# Mutating a helical minibinder against ferredoxin-NADP reductase

The starting design was an 88-residue minibinder that rested against ferredoxin-NADP reductase mainly through helix 3, helix 4 and the loop between them. All structures and binding effects here were computed, not measured.

Target: MFKIVKKQVLNSNVKLMEIDAPYVAKKAEPGQFIILRVNEFGERMPLTIADYDRVKGTITIIFQEVGQTTKLLGALEEGEYILDFVGPLGTASHFNNIKKVAVVGGGLGTAIAYPQAKKLHALGAEVDSIIGFRNEEFILLEDEMKAVSNRLFITTDDGSNGNKGFVTDTLKALIEEGNQYDLVIAIGPLIMMKFVSKLTKEHGIPTIVSMNPVMIDGTGMCGGCRVTVGGLTKFACVDGPDFDGHEVDFDEAIRRQQMYKSEEKDSEHHCKMETMGGNNNA

Starting binder: SEERIKELKAIMKEELAVFIKDYQAGDKKAYKNLVKQVKEKLGKIADKSFLKDMAFYLGIYLPNLSEKKLEKLADIMEQLIIKALANQ

On binder helix 3, Phe56 and Tyr57 together covered target Ile35, Arg44 and Val86, while Asp53 formed a salt bridge with that arginine. In the loop, Asn64 hydrogen-bonded to target Asp239. Helix 4 placed Ile76 against target Leu89, paired Asp75 with target Lys27, and reached the target backbone through Lys72 and Gln79.

Each trial mutated the baseline, meaning the best design so far, and was compared with it.

## Trial 1: Ile60Tyr/Gln79Met

Ile60Tyr/Gln79Met was predicted to diminish binding sharply. Binder Ile60 had rested on target Met273, and Gln79 had hydrogen-bonded to the backbone of target Gly87. Tyrosine adds bulk and methionine lacks glutamine's amide, but the variant could not be placed reliably, leaving the cause uncertain.

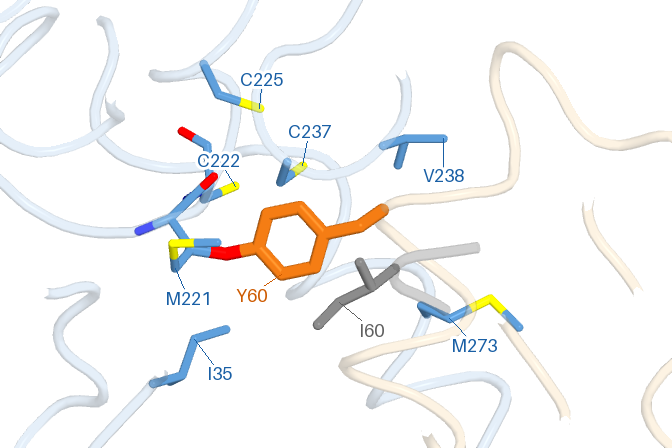
Ile60Tyr near target Met221, Cys237 and Met273, with the old side chain gray, the new one orange and target residues blue. The close-ups each come from a single predicted structure, whose polar contacts are dashed; the text goes by what most predictions agree on, which may be fewer bonds.

## Trial 2: Ile60Ser/Leu62Tyr

The calculation disfavored Ile60Ser/Leu62Tyr. Serine removed most of the hydrophobic side chain that had met target Met273, while tyrosine replaced a leucine with no consistent target contact. No dependable binding geometry emerged to show which mattered.

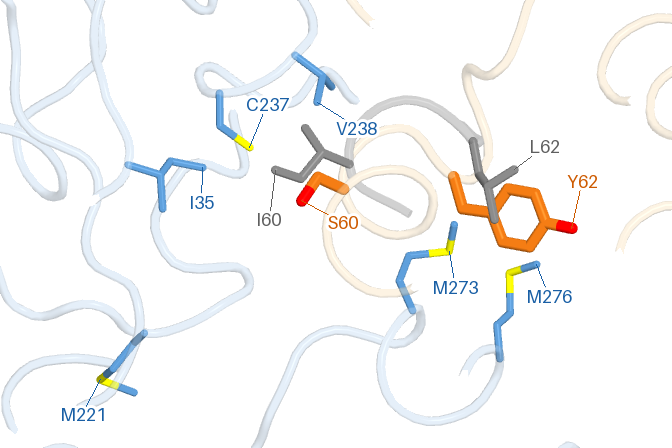
Ile60Ser/Leu62Tyr with target Ile35, Met273 and Met276.

## Trial 3: Lys48Glu/Tyr61Phe

Lys48Glu/Tyr61Phe was predicted to be helpful and became the baseline. On helix 3, Tyr61 had only grazed target Leu89 and Val238, whereas phenylalanine settled against the leucine. Shedding the hydroxyl plausibly suited this nonpolar patch. Binder position 48 made no lasting contact in either form, though its charge reversal may have contributed.

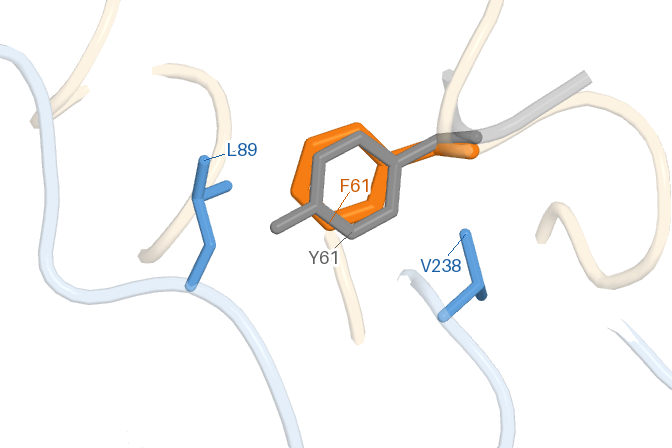
Tyr61Phe beside target Leu89 and Val238.

## Trial 4: Phe56Asp/Asp75Glu

With Phe56Asp/Asp75Glu, the design was far less likely to bind, by the model. Binder Phe56 had lain against target Ile35, Arg44 and Glu274, and Asp75 had paired with target Lys27. The new placement was uncertain, but trading a broad ring for a small, charged group probably cost packing.

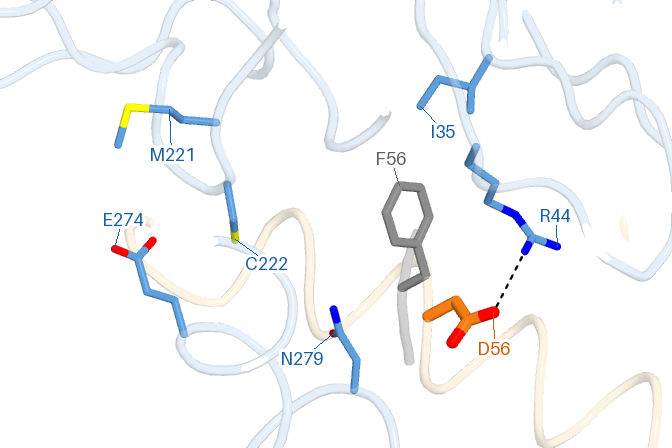
Phe56Asp among target Ile35, Arg44 and Glu274.

## Trial 5: Lys69Tyr/Lys72Gln

Lys69Tyr/Lys72Gln was predicted to boost binding and was carried forward. On helix 4, Tyr69 leaned on target Val238, which lysine had hardly reached. Binder Gln72 kept the hydrogen bond to the backbone of target Pro88 and added one to that of Gly90. An amide can both donate and accept hydrogen bonds, which may suit this loop, although neither mutation was tested alone.

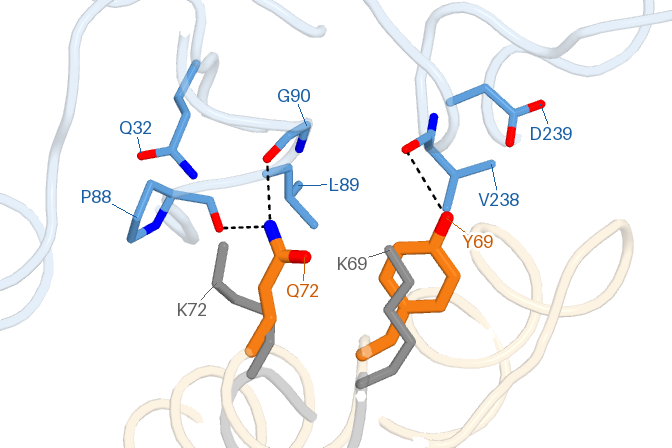
Lys69Tyr/Lys72Gln with target Pro88, Gly90 and Val238.

## Trial 6: Gln72Met/Ile76Phe

The calculation strongly disfavored Gln72Met/Ile76Phe. Methionine could not reproduce glutamine's bonds to the target backbone, and phenylalanine may have crowded the spot where Ile76 met target Val86 and Leu89. Both ideas remained tentative without a trustworthy model of the complex.

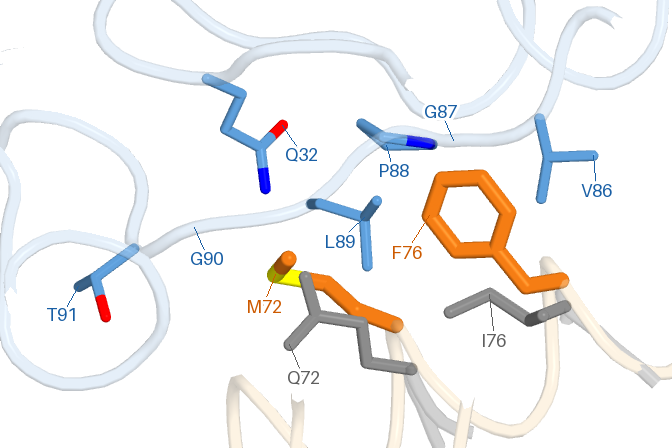
Gln72Met/Ile76Phe laid onto the earlier pose, near target Val86, Pro88, Leu89 and Gly90.

## Trial 7: Lys29Ser/Ile76Thr

Lys29Ser/Ile76Thr was predicted to be harmful. Binder position 29 had no regular target contact before or after. The smaller, more polar Thr76 merely brushed target Val86 and Leu89, suggesting poorer hydrophobic coverage. The binder shifted: Phe61 left target Leu89, and Gln72 moved against that leucine while losing its bond to target Pro88.

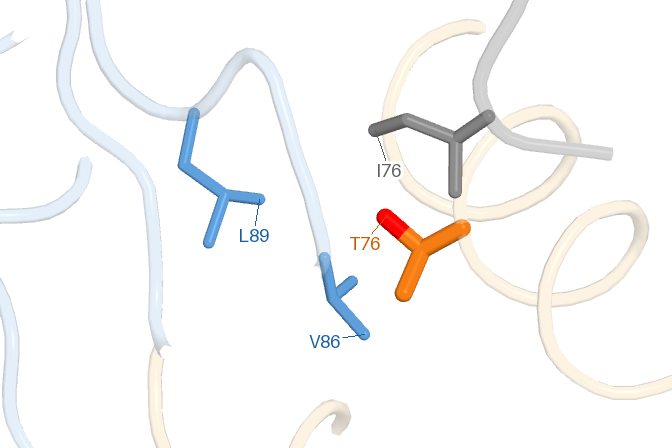
Ile76Thr beside target Val86 and Leu89.

## Trial 8: Asp53Glu/Phe56Ala

Asp53Glu/Phe56Ala greatly diminished predicted binding. Binder Glu53 preserved the salt bridge to target Arg44 but lay near the target's negatively charged Asp84. Ala56 still met the arginine but lost target Ile35, again hinting that the ring mattered. Elsewhere, binder Gln72 lost its bond to target Pro88, and new contacts from binder Tyr57 and Glu78 evidently did not compensate.

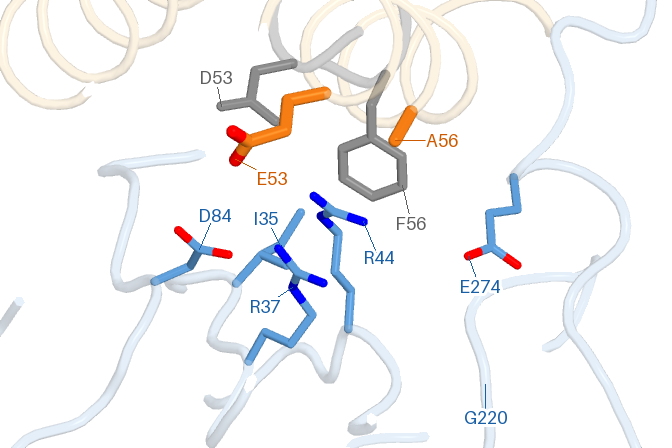
Asp53Glu/Phe56Ala with target Ile35, Arg44 and Asp84.

## Trial 9: Phe61Leu/Asn64His

By the model, Phe61Leu/Asn64His made binding much less likely. In the baseline, Phe61 spanned target Leu89 and Val238, but leucine only skimmed the valine. Binder His64 pressed against target Val238 and Asp239 without asparagine's hydrogen bond to the aspartate. Either loss could have been responsible.

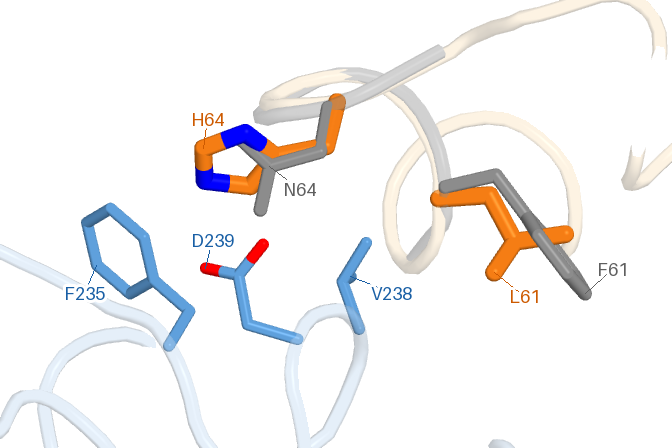
Phe61Leu/Asn64His near target Phe235, Val238 and Asp239, with the old binder laid onto the new pose.

## Trial 10: Phe61Leu/Asn64Asp

Phe61Leu/Asn64Asp was predicted to be very harmful. This time binder Leu61 sat against target Val238, though it still missed Leu89. Binder Asp64 replaced a hydrogen bond with likely repulsion from target Asp239. Because both Asn64 variants carried Phe61Leu, the loop's own contribution stayed unresolved.

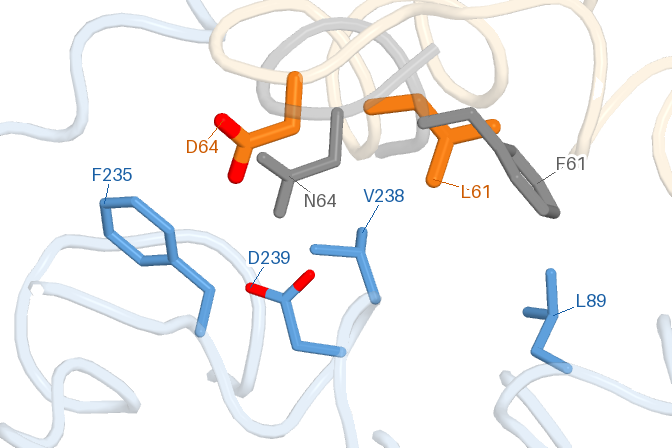
Phe61Leu/Asn64Asp with target Leu89, Val238 and Asp239.

## Trial 11: Phe61Ile/Asp75Glu

Phe61Ile/Asp75Glu was heavily disfavored by the calculation. Binder Glu75 retained the salt bridge with target Lys27, while Ile61 kept target Val238 but lost Leu89. The binder moved, and its Ile76 came off target Val86. A branched side chain may have lacked the ring's reach, though the longer acid could also have altered the fit.

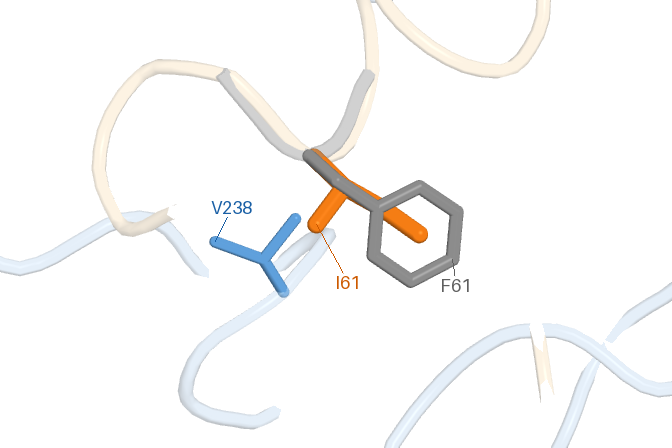
Phe61Ile beside target Val238, with the old binder laid onto the new pose.

## Trial 12: Phe61Val/Gln79Met

Predicted binding diminished steeply with Phe61Val/Gln79Met. Like leucine and isoleucine, valine reached target Val238 but not Leu89. Binder Met79 gained nonpolar contact with target Val24 and Val86 at the expense of the backbone bond to Gly87. The added packing apparently could not offset these losses.

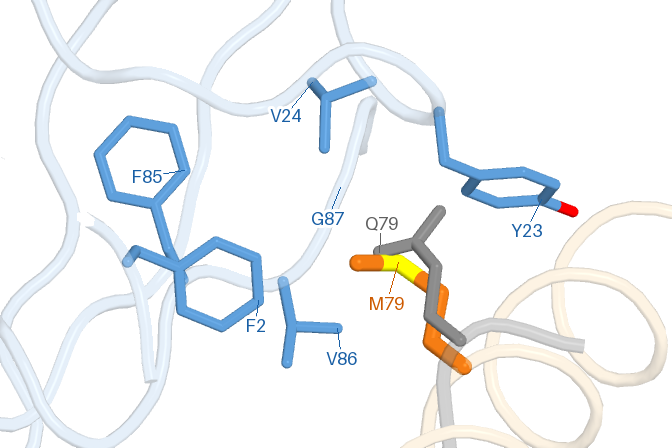
Gln79Met among target Val24, Val86 and Gly87.

## Trial 13: Gln79Thr/Lys83Arg

The Gln79Thr/Lys83Arg variant was much less likely to bind, by the model. The shorter Thr79 rested on target Val86 without bonding to Gly87. Binder Arg83 kept the salt bridge to target Asp84 and stayed close to the target's positive Arg37. As the binder repositioned, Phe56 exchanged target Ile35 for Met221. Losing the backbone bond may have loosened helix 4.

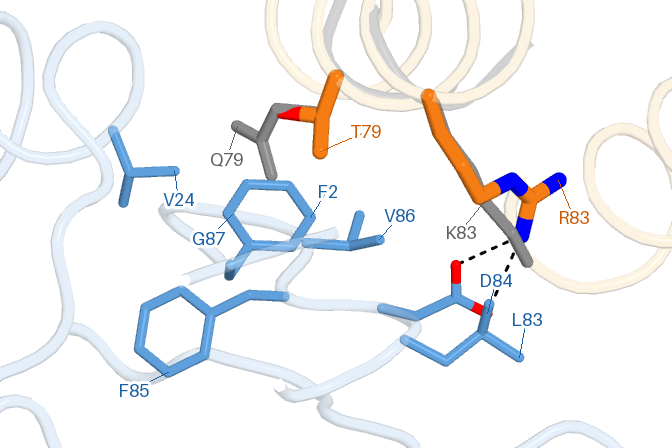
Gln79Thr/Lys83Arg near target Asp84, Val86 and Gly87, with the old binder laid onto the new pose.

## Trial 14: Lys52Glu/Ser66Glu

The calculation favored Lys52Glu/Ser66Glu, so both mutations joined the baseline. Binder Lys52 had lacked a consistent partner, whereas Glu52 lightly touched target Arg44, perhaps improving charge complementarity. Binder Tyr57 also gained contact with target Leu89. Position 66 in the binder's loop made no sustained contact either way, so the contacts explained the gain only partly.

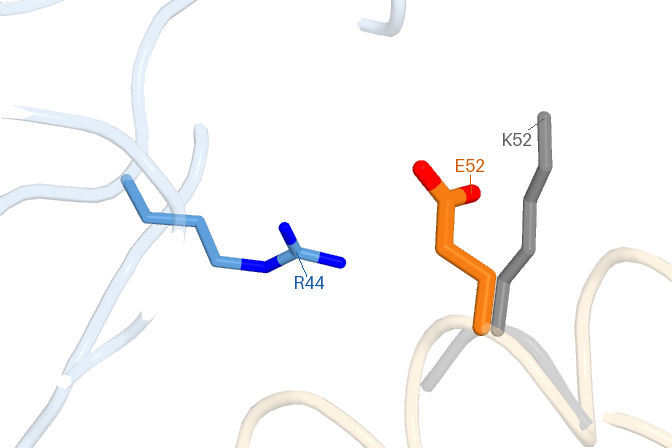
Lys52Glu beside target Arg44.

## The design with Lys48Glu/Lys52Glu/Tyr61Phe/Ser66Glu/Lys69Tyr/Lys72Gln

The best design combined the mutations from trials 3, 5 and 14. It had a confidently modelled interface and was far more likely to bind than the starting design, by the model.

Final binder: SEERIKELKAIMKEELAVFIKDYQAGDKKAYKNLVKQVKEKLGKIADESFLEDMAFYLGIFLPNLEEKYLEQLADIMEQLIIKALANQ

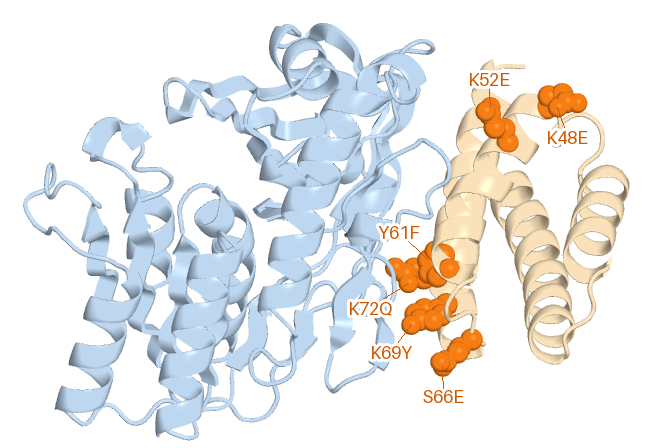
The whole final complex, with the target pale blue, the binder pale orange and the mutated side chains as orange spheres.

## What this target wanted from a binder

The predictions favored a hydrophobic core with aromatic reach: binder Phe56 and Tyr57 over target Ile35, Phe61 across target Leu89 and Val238, and Tyr69 on that same valine. A medium-sized nonpolar side chain at binder position 76, isoleucine, covered target Val86 and Leu89.

Around this core, the preferred designs used amides for hydrogen bonding, with binder Gln72 and Gln79 addressing the target backbone at Gly87, Pro88 and Gly90, and binder Asn64 meeting target Asp239. Binder Asp53, Asp75 and Lys83 supplied opposite charges for target Arg44, Lys27 and Asp84, respectively.

The predictions argued against removing the rings at binder positions 56 and 61, replacing those amides, placing an acid beside target Asp239, or swapping binder Ile60 or Ile76 for aromatic or small polar residues. Since every trial changed two residues, each single-position preference remained an inference.